Biochemist: The target is an aspartyl protease from an Armatimonadota bacterium: MGHVYVRAKFIGKRGERVFDRVMVDTGATYSVLPPEVAEEIGVVTVTEGEEMEVADGRVISVRVVGAEVEIEGRRGSTLFAVIGGSQPLIGVLTLERLGFRVDPVEGRLEPTRPTGRLLAYGGWW

The starting nanobody, numbered sequentially, is: QVQLQESGGGLVQAGGSLRLSCAASGRTDSIYEMGWFRQAPGKEREFVATVNLITGITVYADFVKGRFTLSRDNAKNMVYLQMNSLKPEDTAVYYCGALAYVNYLTEGGVIKYWGQGTQVTVSS

Here is the predicted structure of the unmutated complex.
């Protein structure tokens, strides 16, 4: 039941933003960015109209974008849903990309693989 | 649908230089990282150098030791590998690679592409 929060840096073509307390939600496939943050950092649009079920069961159509994210010294590219009125959020795709899992008892992320140049950043293997 | 085409390989004497080029074509707007890998006969493909096209950050394998320089021209979807001070152990097929975002969760949100490779042969 405890929530996990992390410091996260979101990095795009125009800049970056750091948030000190970003919720990690293992029930979310995509990470989430508010539109103003996505615009500010300069994200890459991947899909304009992805249908997504939100927490209240409704299905909405959102833009899916790509950007870099850094958490606890690990950086990699991941996908975000851009949702108006949202707070930044880390979903399961990002955890898998960076090699993390959630420890719900300790309320923190645990590495699932060692940090190495290519292994920590995924994608090539 | 991305195609990668390498060029610039060839035969060179030890101590010489070559410049490899890689052109990306097709649906290139989703490419976020490009780079070079190499494979010598009987060996696994190994990392040489990559550049993240979002951040501009370049990473080199330890064996490069400043001898190779990776550069890019984003407007042309090109990356280049300037290889100096070549050694016989640099002999390999050099492959251009690209990572692109894809909205398929079974691929983890990323798809990779490879070129056909270009032979580099360094004679002593």
């Amino acid at each position: 039941m405890g929530h996990v929060y992390v410091r996260a840096k979101f990095i795009g073509k125009r800049g970056e933003r750091v948030f000190d307390r970003v919720m990690v939600d293992t029930g979310a496939t995509y990470s989430v960015l508010p539109p103003e943050v996505a615009e500010e950092i300069g994200v890459v649009t991947v899909t304009e109209g992805e249908e997504m079920e939100v927490a209240d069961g409704r299905v909405i159509s959102v833009r899916v974008v790509g950007a870099e994210v850094e958490i606890e010294g690990r950086r990699g590219s991941t996908l975000f849903a851009v949702i108006g009125g949202s707070q930044p959020l880390i979903g399961v795709l990002t955890l898998e990309r960076l090699g993390f899992r959630v420890d719900p008892v300790e309320g923190r992320l645990e590495p699932t693989r060692p940090t190495g140049r290519l292994l920590a950043y995924g994608g090539w293997w | 649908q991305v195609q990668l085409q390498e060029s610039g390989g060839g035969l060179v004497q030890a101590g010489g230089s070559l410049r490899l080029s890689c052109a990306a074509s097709g649906r290139t707007d989703s490419i976020y990282e490009m780079g070079w890998f190499r494979q010598a006969p009987g060996k696994e493909r190994e990392f040489v150098a990559t550049v993240n096209l979002i951040t501009g950050i370049t990473v080199y394998a330890d064996f490069v030791k400043g001898r190779f320089t990776l550069s890019r021209d984003n407007a042309k979807n090109m990356v280049y590998l300037q290889m100096n001070s070549l050694k016989p152990e640099d002999t390999a097929v050099y492959y251009c690679g690209a990572l692109a975002y894809v909205n398929y969760l079974t691929e983890g949100g990323v798809i990779k592409y490879w070129g056909q490779g270009t032979q580099v042969t360094v004679s002593s």

Structural biologist: All structures and binding effects here are computed predictions, not measurements.

Biochemist: If the nanobody acquires N52K, I54L and L99M, which way does binding move?

Structural biologist: Sharply downward, the prediction says. In the starting CDR2, N52 hydrogen-bonds to target E68, while I54 rests against target G12, K13 and E68. CDR3's L99 lies on target G123 and W124. Lysine might seem a good partner for glutamate, but the variant cannot be placed reliably, so the cause is unclear. The starting design remains our template, the best so far.

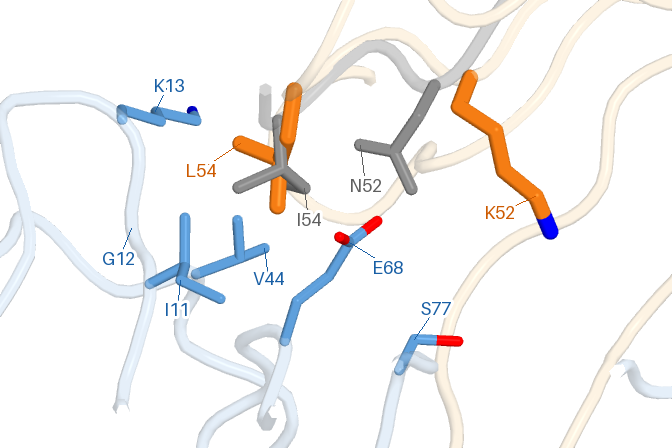
Binder I54L and N52K near target G12, K13 and E68, with old side chains gray, new ones orange and target residues blue. Each close-up shows one of several predicted models, with close polar atoms joined by dashes; the text goes by what most predictions agree on, which may be fewer bonds.

Biochemist: Do Y32Q, M34L and G109I leave binding better or worse?

Structural biologist: Far worse, as modelled, with no dependable pose. In the template's CDR1, Y32 leans on target S77; M34 and CDR3's G109 only graze the target. Losing the ring or crowding the glycine position could be responsible.

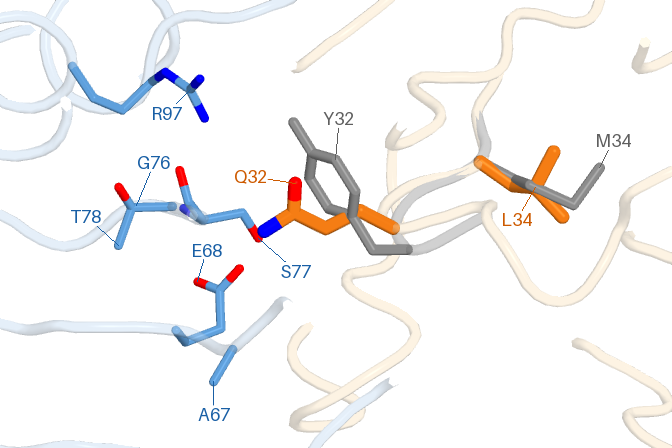
Binder Y32Q and M34L, overlaid on the template's pose, near target E68 and S77.

Biochemist: I need something at least as good as the template. Does L99I with G108D clear that bar?

Structural biologist: No, it is predicted to fall far short, and its placement is uncertain. The backbone of CDR3's G108 originally hydrogen-bonds to target R97. Aspartate offers a complementary charge, but may restrict the loop's shape.

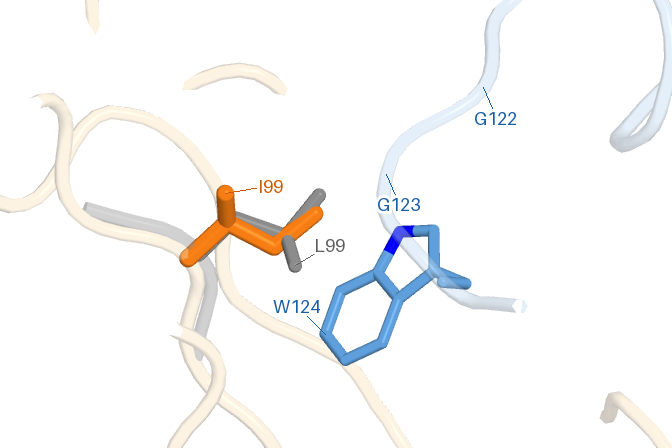
Binder L99I, overlaid on the template's pose, beside target G122, G123 and W124.

Biochemist: Summarise the consequence of T50D, Y101H and G109Y.

Structural biologist: Greatly reduced predicted binding, without a trustworthy pose. CDR3's Y101 normally covers target V44, V46, G66, S77 and L79, hydrogen-bonding to S77 and the A67 backbone. Histidine offers less nonpolar surface, while T50D puts a charge where CDR2 meets target W124. Either could hurt, as could the bulk at 109.

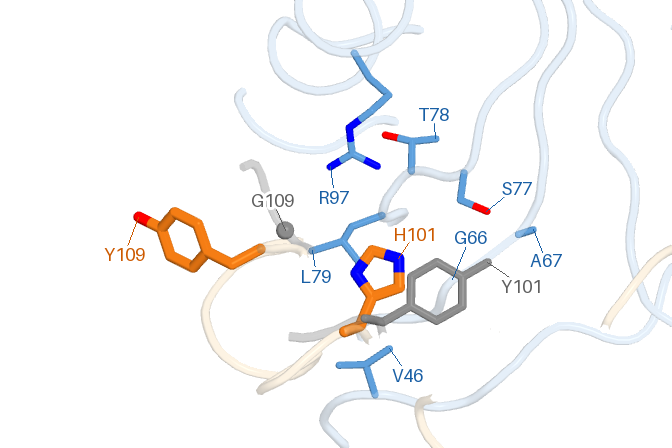
Binder Y101H and G109Y, overlaid on the template's pose, near target V46, S77, L79 and R97.

Biochemist: Will Y32V, N52E and G97W let the binder engage more strongly?

Structural biologist: No, much less strongly, by prediction. No clear complex emerges, but glutamate at 52 could repel target E68, and tryptophan may not fit where CDR3's G97 brushes target W124. The ring at 32 also disappears.

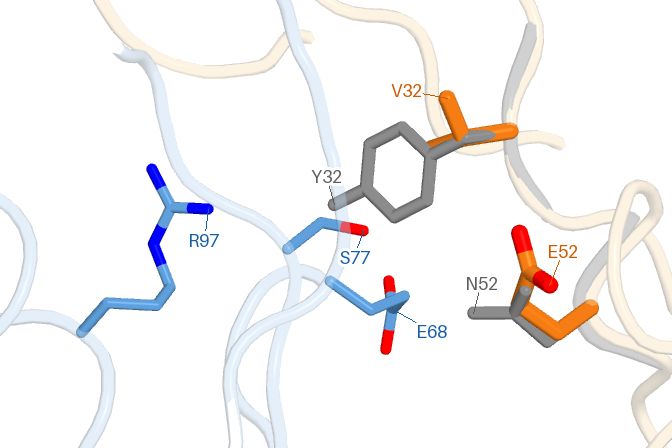
Binder N52E and Y32V, overlaid on the template's pose, near target E68 and S77.

Biochemist: Suppose the next trial brings L99D, G108P and V110D. Where does binding go?

Structural biologist: Steeply down in the prediction, with no settled pose. Two charges replace the CDR3 side chains that pack against target W124 and R97, and proline constrains the backbone. Acidity alone apparently cannot compensate, even beside an arginine.

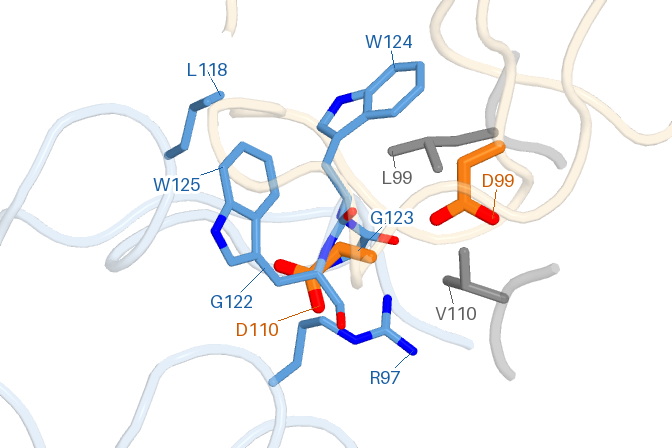
Binder V110D and L99D, overlaid on the template's pose, near target R97 and W124.

Biochemist: Tell me whether Y32F with N103L binds better or worse.

Structural biologist: Better, as computed, and both mutations enter the template. F32 keeps the contact with target S77. In CDR3, N103 hydrogen-bonds to target Y30, T47 and E50; leucine gives up those bonds, keeps packing against T47 and V64, and adds packing against Y30 and V46. This largely nonpolar patch may prefer a hydrophobic partner, though neither mutation is tested alone.

Elsewhere, binder F47 gains contact with target Y121, while binder F37 and T55 lose their packing on target W125 and E68, respectively. Binder G108 loses its hydrogen bond to target R97.

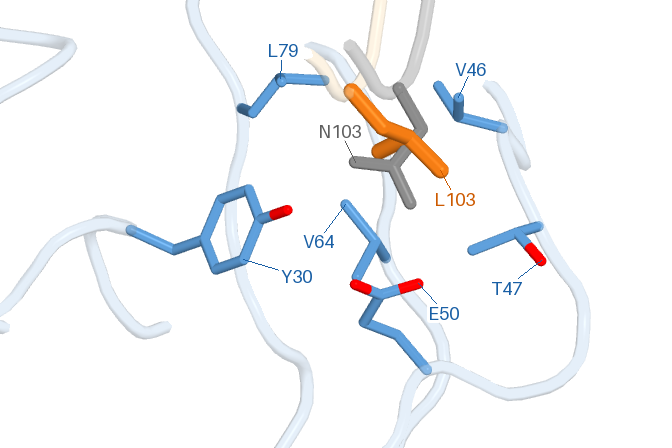
Binder N103L among target Y30, V46, T47, E50 and V64.

Biochemist: Does Y101G with L103G at least match this template?

Structural biologist: No, modelled binding falls far below it, and the pose is unresolved. Glycines remove both side chains covering the target strands around V46, V64 and L79, and probably loosen CDR3 too.

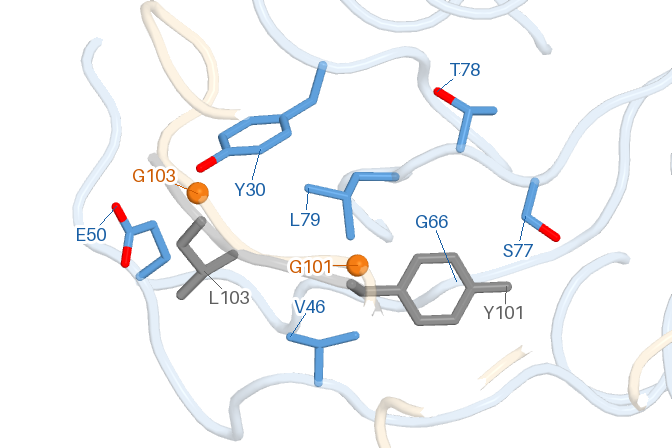
Binder Y101G and L103G, overlaid on the template's pose, near target Y30, V46 and L79.

Biochemist: What is the effect of Y101L with V110T?

Structural biologist: Reduced predicted binding. L101 still reaches target V46, G66, T78 and L79, but loses V44, S77 and the bond to A67. T110 swaps packing on target R97 for a hydrogen bond. New contacts elsewhere, including binder N52 bonding to target S77, seem insufficient. A flat ring may suit position 101 better than a branched chain.

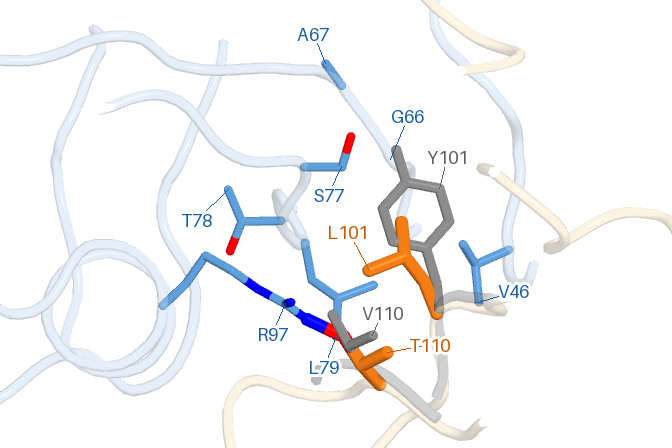
Binder Y101L and V110T with target V46, S77, L79 and R97.

Biochemist: Will R27M, E33Y and L99N tighten the interaction?

Structural biologist: No, it is expected to be much weaker. In CDR1, M27 loses a glancing contact with target V46. Y33 gives up glutamate's hydrogen bond to target W124, bonding instead to E68 and the G122 backbone. Binder N99 lies against target W124 and W125, and binder I54 leaves target E68. These contacts do not readily explain so large a drop.

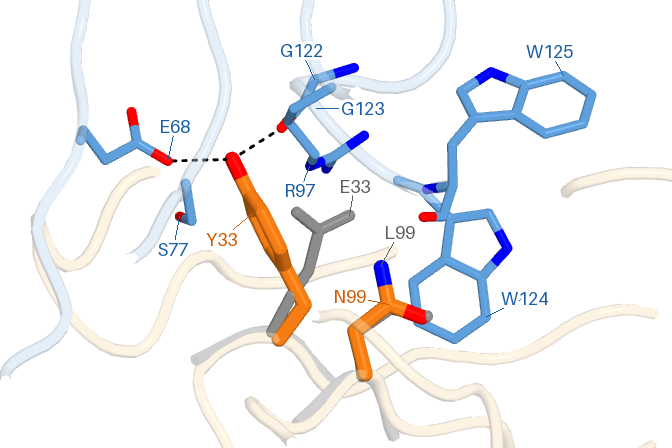
Binder E33Y and L99N with target E68, G122, W124 and W125.

Biochemist: If the template takes F32L and G35L, which direction does binding move?

Structural biologist: Far downward, computationally, leaving no credible pose. These CDR1 mutations remove the ring against target S77 and add bulk where glycine skims target W124, possibly crowding it.

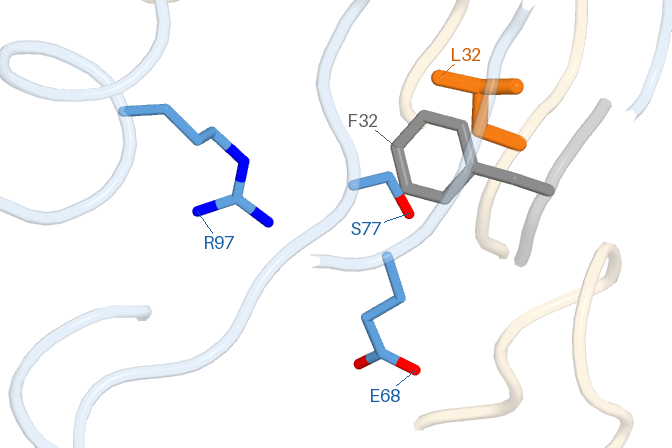
Binder F32L near target E68, S77 and R97.

Biochemist: Is binding better or worse with F32T, G35T and L105G?

Structural biologist: Much worse, by prediction, and the binder's position is unclear. Again the ring at 32 goes and position 35 grows, so their effects stay entangled. CDR3 also loses a leucine that lightly touches target T29.

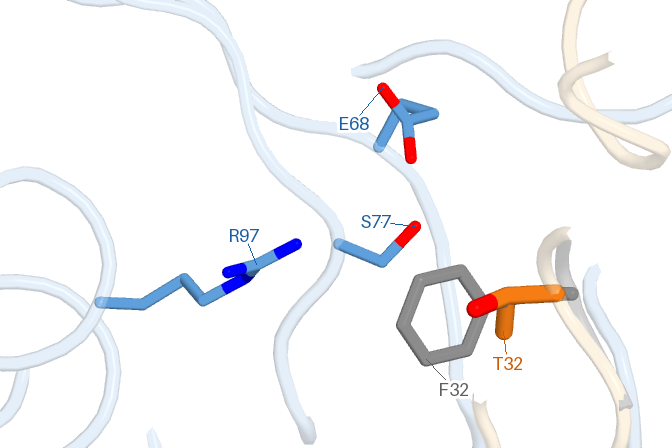
Binder F32T, overlaid on the template's pose, near target E68, S77 and R97.

Biochemist: Does a variant with D29F, Y101S and L103G meet the template's standard?

Structural biologist: No, it is predicted to miss widely, with no convincing complex. CDR1's D29 sits at the fringe of target V44 and T45. Phenylalanine there apparently cannot make up for shrinking both CDR3 side chains.

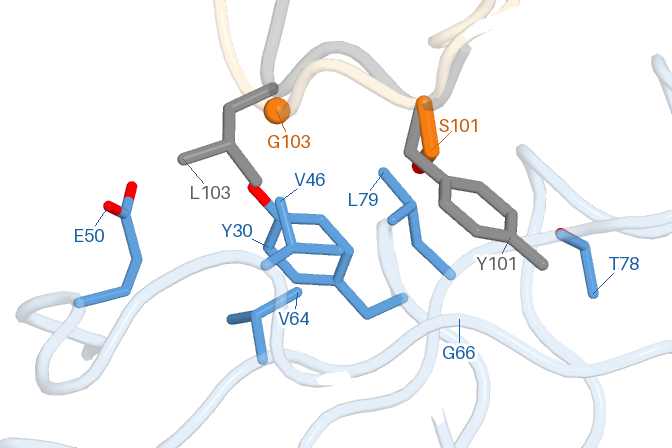
Binder Y101S and L103G, overlaid on the template's pose, near target V46, V64 and L79.

Biochemist: Sum up the trial of L99I with G108A.

Structural biologist: Weaker modelled binding. I99 still meets target W124, and A108 rests on target E96 and R97, which glycine only grazes, so the contacts leave the decline unexplained. The earlier pairing of L99I with G108D fares badly too, but neither trial separates the two positions.

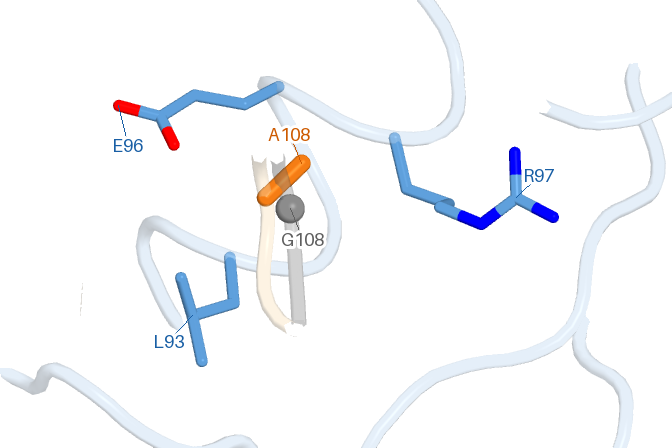
Binder G108A beside target L93, E96 and R97.

Biochemist: Will L99Q, Y101F and Y104S make the binder engage more strongly?

Structural biologist: Yes, more strongly in the prediction, and all three join the template. Q99 keeps packing against target W124 and adds hydrogen bonds to R97 and the G122 backbone. Glutamine may reach partners that the shorter asparagine misses. F101 loses target V44 and the A67 bond but retains V46, G66, S77, T78 and L79, suggesting that the ring matters more than the hydroxyl. Position 104 has no consistent contact before or after.

In CDR2, N52 gains a bond to target S77, I54 trades target E68 for V44, and T55 meets target I11. No single mutation can take the credit.

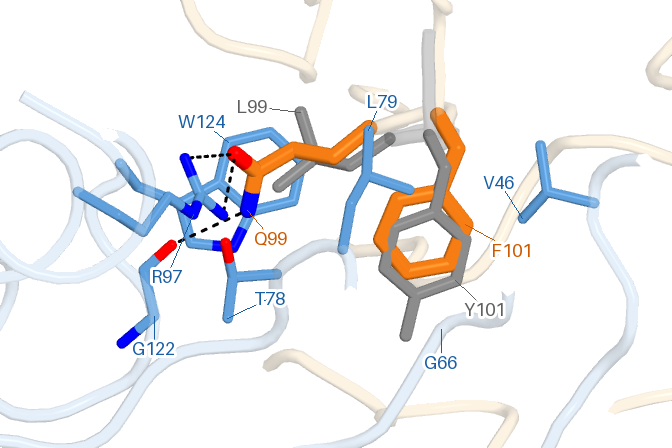
Binder Y101F and L99Q with target V46, L79, R97, G122 and W124.

Biochemist: Imagine adding Q99G and G109S. Which way does binding shift?

Structural biologist: Strongly downward, as computed, with no reliable placement. Glycine removes the side chain linking target R97, G122 and W124, a plausible cause, although serine near target L79 and L93 may contribute.

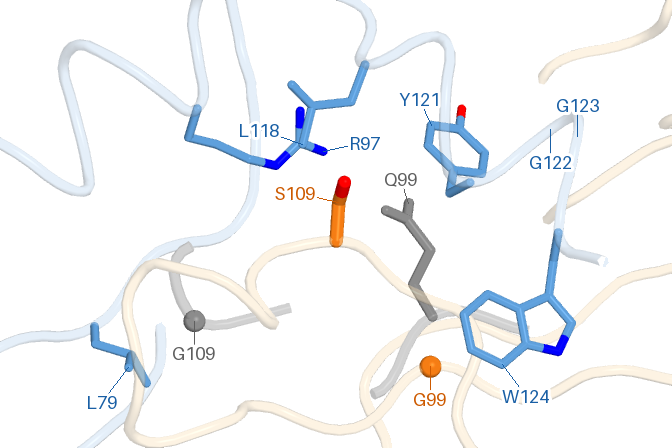
Binder Q99G and G109S, overlaid on the template's pose, near target L79, R97, G122 and W124.

Biochemist: Which design comes out best overall?

Structural biologist: The one carrying Y32F, L99Q, Y101F, N103L and Y104S, predicted to bind far better than the start: QVQLQESGGGLVQAGGSLRLSCAASGRTDSIFEMGWFRQAPGKEREFVATVNLITGITVYADFVKGRFTLSRDNAKNMVYLQMNSLKPEDTAVYYCGAQAFVLSLTEGGVIKYWGQGTQVTVSS

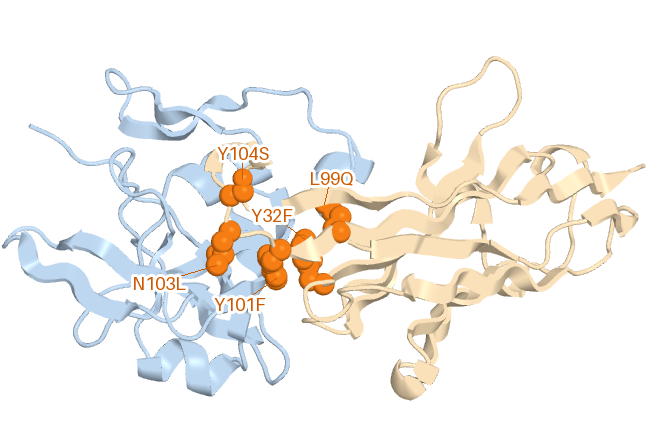
The final complex, with the target pale blue, the binder pale orange and side chains that differ from the start as orange spheres.

Biochemist: What does this target want from a binder?

Structural biologist: The predictions favor hydrophobic cover for the target strands around V46, V64 and L79, from an aromatic ring at binder position 101 and leucine at 103. They also favor surrounding target W124 with binder E33, F37, T50, K112, W114 and Q99, whose amide bonds to target R97 and G122. Supporting these are a ring at 32 against target S77, asparagine at 52 bonding to target E68 and S77, and valine at 110 against target R97.

They disfavor shrinking 101 and 103 to glycine or serine, putting acids at 50, 52, 99 or 110, and enlarging the binder's glycines at 35, 97, 108 and 109. Because every trial combines mutations, each of these preferences remains an inference.